Mutating a minibinder against damage-inducible protein DinB

The target was damage-inducible protein DinB, or possibly one domain of it: MKALFQYNWQVRDEWFGALESIPPIELIKERGAGVGSILKTIFHIIDVEYSWMRAMQNEPDIVFRFEDYQDVQALRNLSNELRVEMREFINKWTQEMEYEMVHPSWQDKAFYKGEILRHILVHEVHHIGQLSIWSKEIGIQVISSNFIGRELM

The starting design was a minibinder of 68 residues: NEFDAYSDDELEAAFRALYNLIRDGKATDEDVARFKRLYEVIKARQDNDEMQDLHRKIFVLYDELQGQ

Here is the predicted structure of the unmutated complex.
């Protein structure tokens, strides 16, 4: 499990690097699919990861305002700050936790923590795929989606 | 309910506007009433990931308002 989060974070950081040179208007431009814009999609990825981590710890959600994160550096700073907590959570992950239940207060049912953890992983991969499509449309270098060759184990 | 005909994008924009008014201490009583009506529509519209995320977010403030 740790290596999959390291992959997602490594890919995310490469996207931050690739997007730094892109005019802000392209980053906020509403596109007809996904979560709306490049910047909004990255914000959503960060927000969902942190929200579900807090839910698994029975903590109330924290609502970040997208309006406060209107450039790549702001999102990079947020991602780095919240990742400290997420990394600590993953480092303490145990086999027993896979089958522990959590009942988010906004939901009518409970979920296994193992299911939530995997949802966080695949959710980011799904949205990174959307970024890859948009990056081709605006002509930026595609970030590799390969897990193989990153030497993560 | 005034938000029944809103698209998903319009619901999200309405959430952001009313949420910020309430958090910034600038909301009127009507703004708060509109926020509660918005909550009911978002809660009922759970047919995609974005609306489920929006429900999670609006619940935080809605629950605070109910708890006084």
């Amino acid at each position: 499990m740790k290596a999959l989060f390291q992959y997602n974070w490594q890919v995310r950081d490469e996207w931050f690097g690739a997007l730094e040179s892109i005019p802000p208007i392209e980053l906020i431009k509403e596109r007809g699919a996904g979560v709306g814009s490049i910047l909004k999609t990255i914000f959503h990825i960060i927000d969902v990861e942190y929200s579900w981590m807090r839910a698994m710890q029975n903590e109330p959600d924290i609502v970040f305002r997208f309006e406060d994160y209107q450039d790549v550096q702001a999102l990079r700073n947020l991602s780095n700050e919240l990742r400290v907590e997420m990394r600590e959570f993953i480092n303490k992950w145990t086999q027993e936790m896979e089958y522990e239940m959590v009942h988010p207060s906004w939901q009518d049912k409970a979920f296994y923590k193992g299911e939530i953890l995997r949802h966080i992983l695949v959710h980011e991969v799904h949205h990174i795929g959307q970024l890859s499509i948009w990056s081709k449309e605006i002509g930026i270098q595609v970030i590799s989606s390969n897990f193989i060759g990153r030497e993560l184990m | 309910n005034e938000f029944d005909a809103y698209s998903d994008d319009e619901l999200e924009a309405a959430f952001r506007a009313l949420y910020n008014l309430i958090r910034d201490g600038k909301a009127t009583d009507e703004d708060v009433a509109r926020f509660k009506r918005l909550y009911e529509v978002i809660k009922a519209r759970q047919d995609n990931d974005e609306m489920q995320d929006l429900h999670r977010k609006i619940f935080v403030l809605y629950d605070e308002l109910q708890g006084q």

The site combined helices and loops. The target's helices supplied Lys40, His44, Asp47, Val48, Ser51, Glu67, His123 and His127, while its loops supplied Asp61, Ile62, Val63, Arg65, Ser105 and Trp106. The binder's first helix lay against target Lys40, Val63, Arg65 and Glu67, and its third helix faced the histidines, the two aspartates and Trp106. All structures and outcomes here were predicted by computation, not measured in experiments.

In round 1, with K57M introduced, the predicted affinity of the binder for the target fell. Binder Lys57, on the third helix, had formed a salt bridge with target Asp47 and rested against Val63. Methionine is similarly long but uncharged, and the variant could not be placed reliably on the target. Losing a positive charge beside an acidic patch was a plausible cause. The starting design remained the running best.

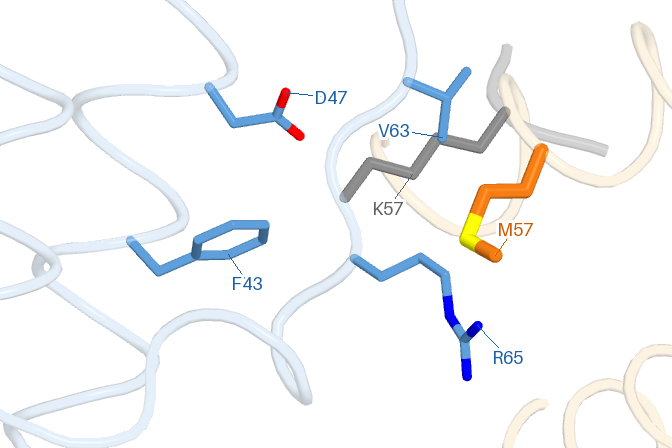
K57M is shown near target Phe43, Asp47, Val63 and Arg65, with the old side chain gray, the new one orange and target residues blue. Throughout, dashed lines are the polar contacts of just the one model drawn; the text counts only contacts that most of the models share.

When R23Y and R56E were made in round 2, binding was predicted to be far poorer. Binder Arg23, on the first helix, had only grazed target Arg65. Binder Arg56, on the third, had lain against target Ser51 and Trp106 and paired with Asp61. No dependable bound structure emerged. Reversing the charge beside Asp61 may have turned attraction into repulsion, although this round could not separate the mutations. Both were dropped.

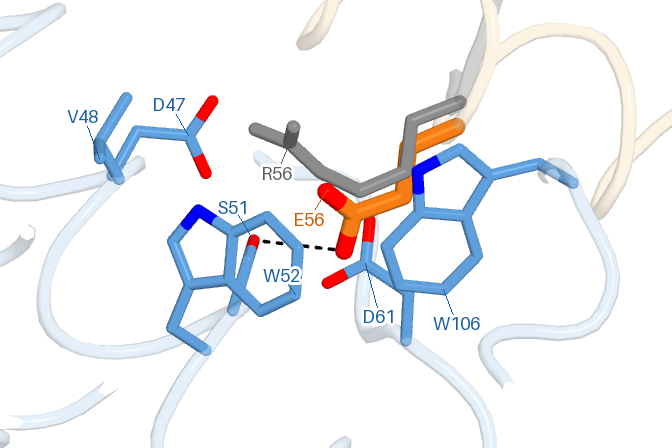
R56E is shown with target Asp47, Val48, Ser51, Trp52, Asp61 and Trp106.

As far as predicted binding went, N20D with H55Y in round 3 was detrimental. Binder Asn20, on the first helix, had leaned on target Arg65, whereas Asp20 found no lasting partner. On the third helix, Tyr55 merely brushed target Trp106, as the histidine had. The binder shifted, gaining interactions that included a salt bridge from its Glu50 to target Lys40, but losing the one from its Asp24 to Arg65. Neither mutation was kept.

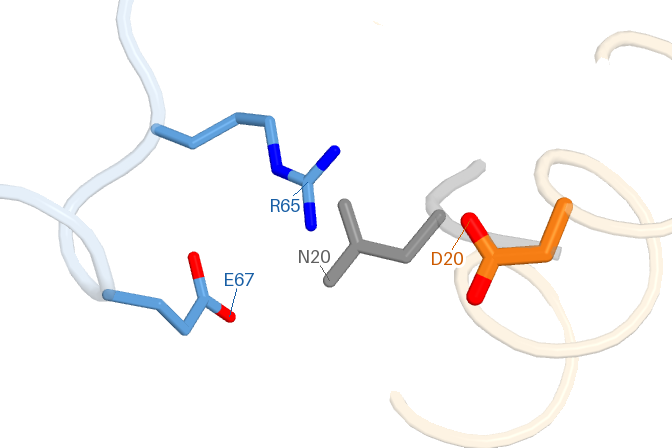
N20D is shown with target Arg65 and Glu67.

In round 4, predicted affinity for the variant carrying N20D and R23Y went down. Both positions had faced target Arg65, and together the mutations made that stretch of the first helix more negative. The modelled complex was too uncertain to reveal new contacts, and the starting design stayed in place.

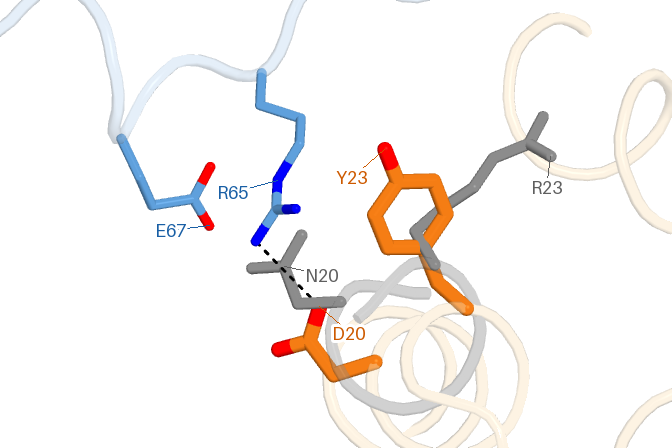
N20D and R23Y are shown with target Arg65 and Glu67.

In round 5, E12D with D53N was likely a large improvement in modelled binding. On the first helix, the shorter Asp12 preserved the salt bridge to target Lys40. On the third, Asp53 had touched target His44; Asn53 kept that contact, reached Val48 and hydrogen-bonded to Asp47. An amide can donate a hydrogen bond to a carboxylate that would repel an aspartate, which suggested an explanation, though the mutations arrived together. New hydrogen bonds also joined binder Asp49, Arg56 and Lys57 to target His44, Ser51 and the Ile62 backbone, respectively. This variant became the running best, carrying both mutations forward.

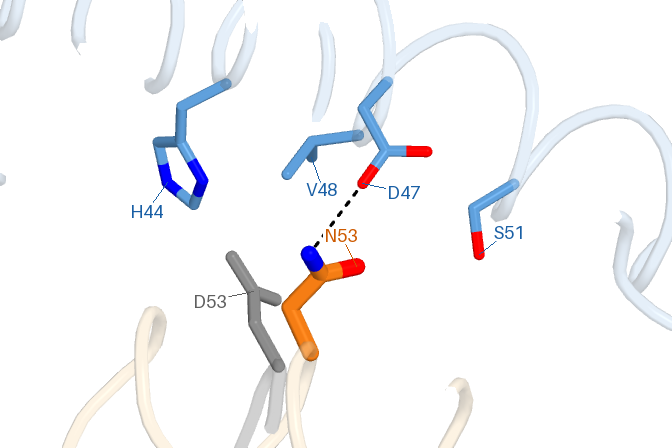
D53N is shown with target His44, Asp47, Val48 and Ser51.

With N20H introduced in round 6, computed affinity fell. In the running best, binder Asn20 touched target Arg65 and hydrogen-bonded to Glu67. The bulkier histidine lay against target Val63 and Arg65 and bonded to the Val63 backbone instead. Binder Arg16 also traded its salt bridge with target Glu67 for one with Asp47. The new contacts apparently did not repay the loss of both links to Glu67, and Asn20 was retained.

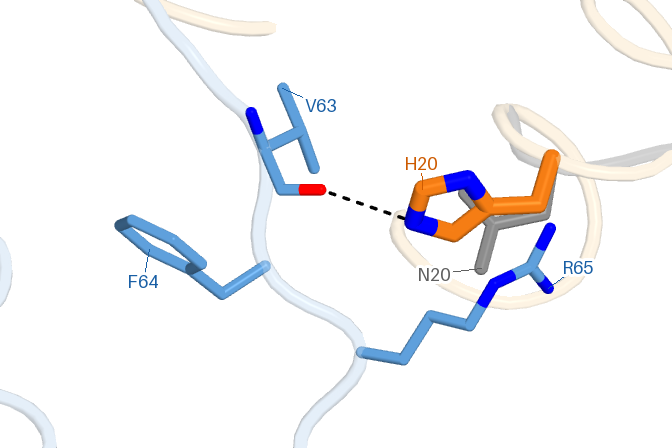
N20H is shown with target Val63, Phe64 and Arg65, with the old binder superimposed on the new pose.

When Q66E was made in round 7, binding was expected to be comparable. Position 66, near the end of the binder's third helix, made no persistent contact with the target as either glutamine or glutamate, so the added charge presumably had little to act on. The mutation was not adopted.

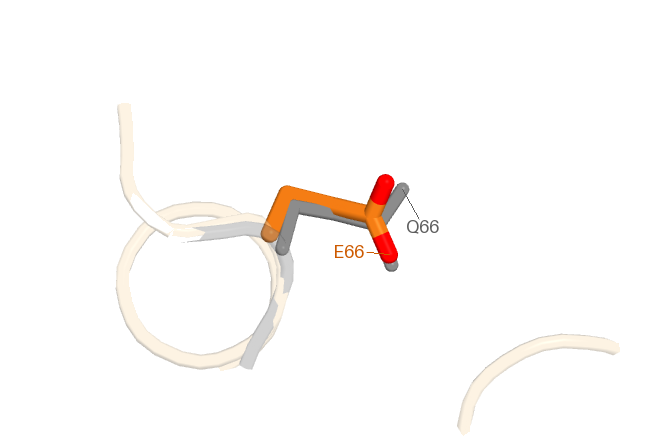
Q66E is shown with no target residue close enough to draw.

For modelled binding, N20E in round 8 was detrimental. Binder Glu20 formed a salt bridge with target Arg65 but gave up the hydrogen bond to Glu67, and binder Asp24 lost its own bridge to Arg65. The new ion pair thus seemed to replace an existing one rather than add to it. The running best was unchanged.

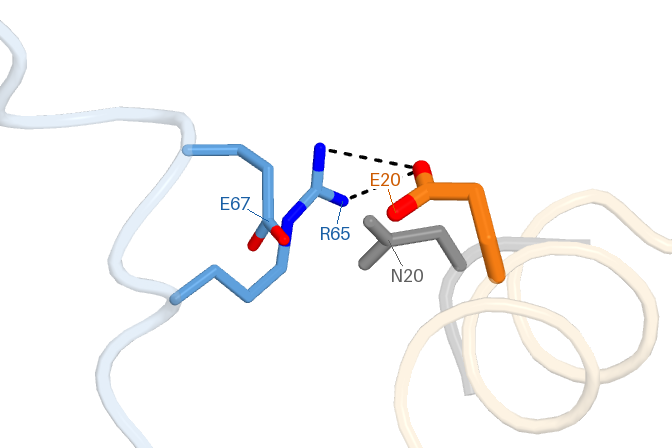
N20E is shown with target Arg65 and Glu67.

In round 9, predicted affinity for the R23Y variant went down. The tyrosine settled against target Arg65, which binder Arg23 had hardly reached. Elsewhere, binder Arg56 rearranged, gaining a salt bridge to target Asp47 but losing its hydrogen bond to Ser51 and its contact with Trp52. These mixed changes gave no clear reason for the decline. Arg23 stayed.

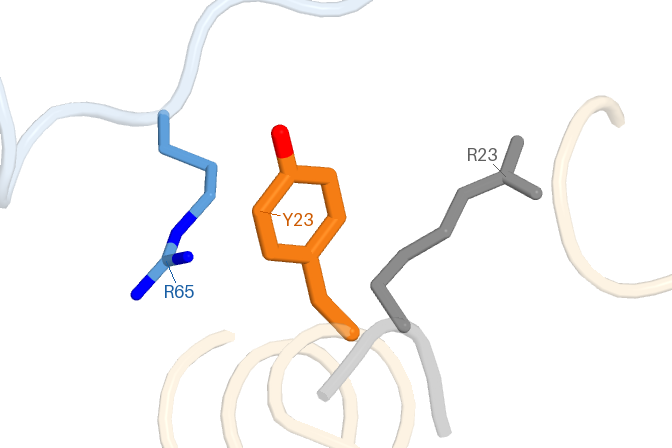
R23Y is shown with target Arg65.

H55N, in round 10, was likely a wash. Binder His55 had rested against target Trp106 in the running best, while asparagine hydrogen-bonded to that residue's backbone. One modest interaction appeared to stand in for another, and the histidine was kept.

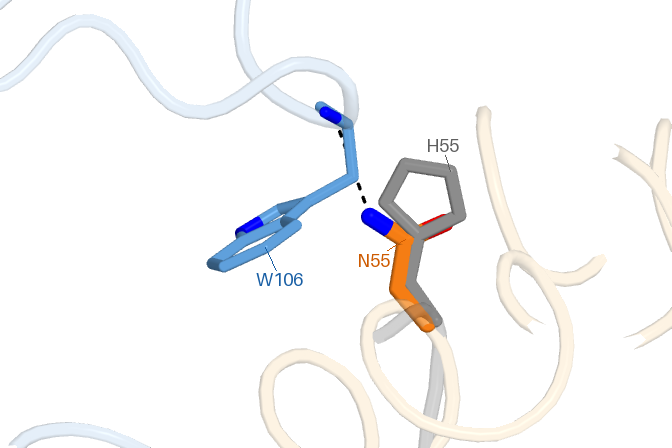
H55N is shown with target Trp106.

With D24L and N53G introduced in round 11, predicted affinity fell sharply. No trustworthy binding arrangement was found. Leucine could not reproduce the salt bridge from binder Asp24, on the first helix, to target Arg65. Glycine removed the side chain that had met target His44, Asp47 and Val48, and it also tends to destabilize helices. Either mutation could have contributed, and both were discarded.

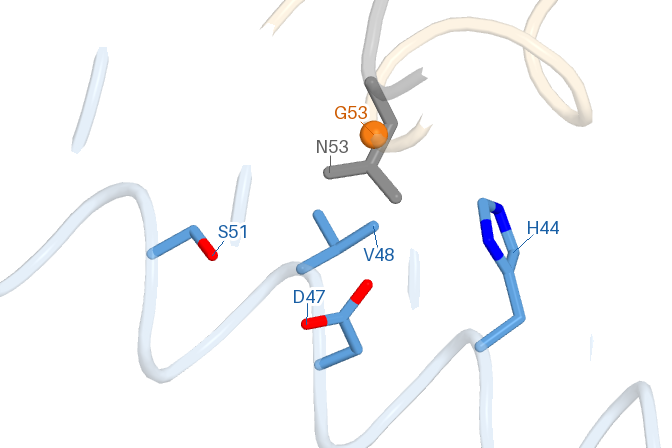
N53G is shown with target His44, Asp47, Val48 and Ser51.

When F59Y was made in round 12, computed binding was comparable. Binder Phe59, on the third helix, had sat against target Trp106. Tyrosine preserved that contact, touched Ser105 and hydrogen-bonded to its backbone. The bond may have earned little because a hydroxyl must give up water to form it. Phe59 remained.

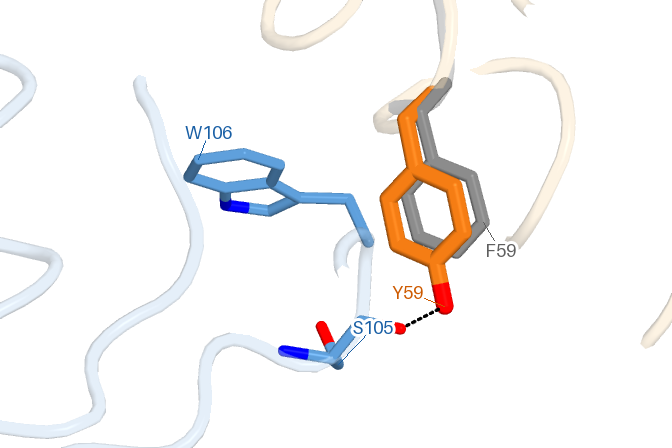
F59Y is shown with target Ser105 and Trp106.

As far as predicted binding went, N20D alone in round 13 was detrimental. Binder Asp20 gained a salt bridge to target Arg65, but placed a negative charge beside Glu67, where asparagine had made a hydrogen bond. Histidine, glutamate and aspartate had now each lost that bond and fared worse, suggesting that a small neutral amide suited this spot between opposite charges. The mutation was rejected.

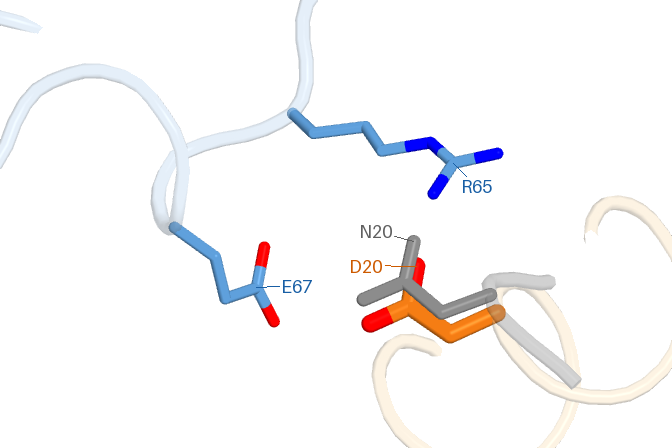
N20D is shown beside target Arg65 and Glu67.

In round 14, predicted affinity for the D12T variant stayed about the same. Binder Asp12 had paired with target Lys40, whereas threonine made no consistent contact. That salt bridge therefore seemed to contribute little, as is common for ion pairs exposed to water. The running best kept Asp12.

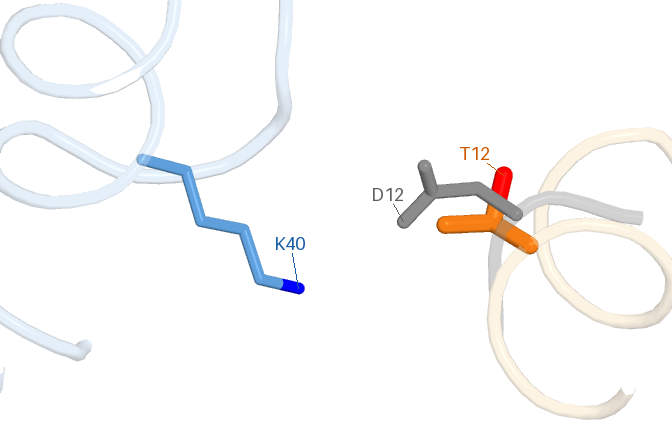
D12T is shown with target Lys40.

In round 15, N20D with N53D was likely a large setback. Binder Asp20 again paired with target Arg65 and lost the bond to Glu67. Binder Asp53 still touched target His44, but lost Val48 and set its charge beside Asp47 in place of a hydrogen bond. Because N20D alone had done less damage, the comparison pointed to an added cost from N53D and supported a role for Asn53 in the gain of round 5. Both asparagines were retained.

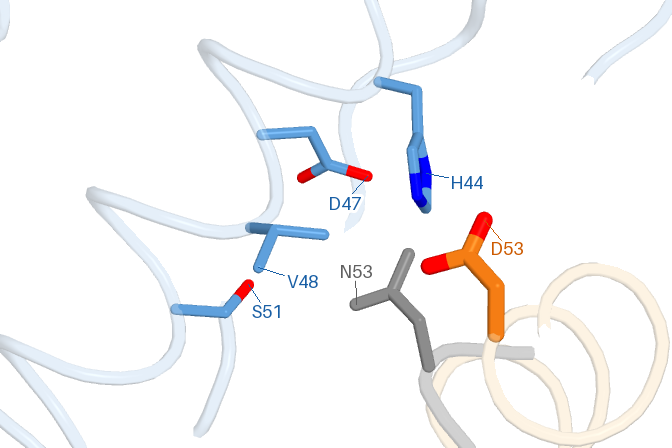
N53D is shown with target His44, Asp47, Val48 and Ser51.

With D63K introduced in round 16, predicted affinity rose. Position 63, on the binder's third helix, had no stable target contact before or after. Binder His55 gained a hydrogen bond to the backbone of target Trp106, and binder Arg56 gained a salt bridge to Asp47 and contact with Ser51 while leaving Trp52. Binder Lys57 lost its hold on target Asp61. The same gains had appeared in the unsuccessful round 8, so contacts alone did not explain the result. A more positive helix may have suited the acidic patch at longer range. D63K joined the running best.

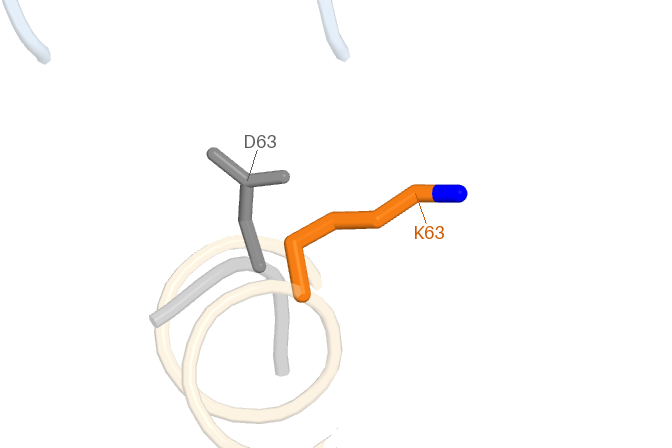
D63K is shown with no target residue near enough to draw.

The best design overall carried E12D, D53N and D63K. Its interface was modelled with confidence, and it was predicted to bind far better than the starting design.

Its sequence was: NEFDAYSDDELDAAFRALYNLIRDGKATDEDVARFKRLYEVIKARQDNDEMQNLHRKIFVLYKELQGQ

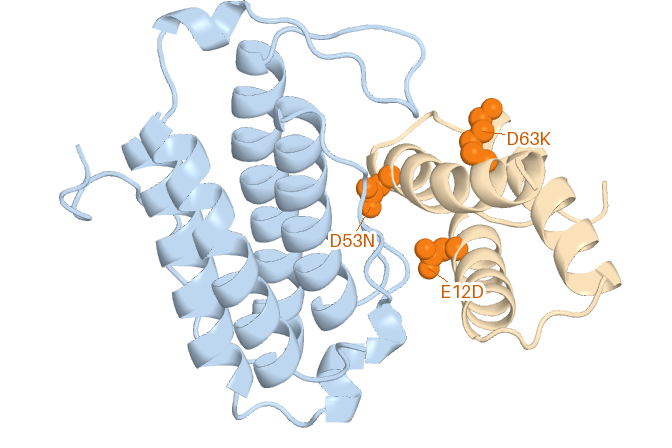
The whole final complex is shown with the target pale blue, the binder pale orange and the side chains that differ from the start as orange spheres.

Taken together, the predictions favored a third helix that met the target's acidic patch with hydrogen-bond donors and positive charge. Binder Asn53 offered a neutral amide to target Asp47, and binder Arg56 bridged Asp47 and Asp61. Lysine was preferred to methionine at binder position 57, and to aspartate at 63 despite making no steady contact there. Binder Asp49 bonded to the target's histidines, while either phenylalanine or tyrosine at binder position 59 served against target Trp106.

On the first helix, the predictions favored asparagine at position 20, bonded to target Glu67, and arginine over tyrosine at 23. Binder Arg16, Tyr19 and Asp24 completed that face against target Glu67, Val63 and Arg65, respectively. Binder positions 12, 55 and 66 tolerated the single mutations tried. The changes to avoid were an acid or histidine at 20, an acid at 53 and, on the weaker evidence of paired mutations, glutamate at 56, glycine at 53 or leucine at 24.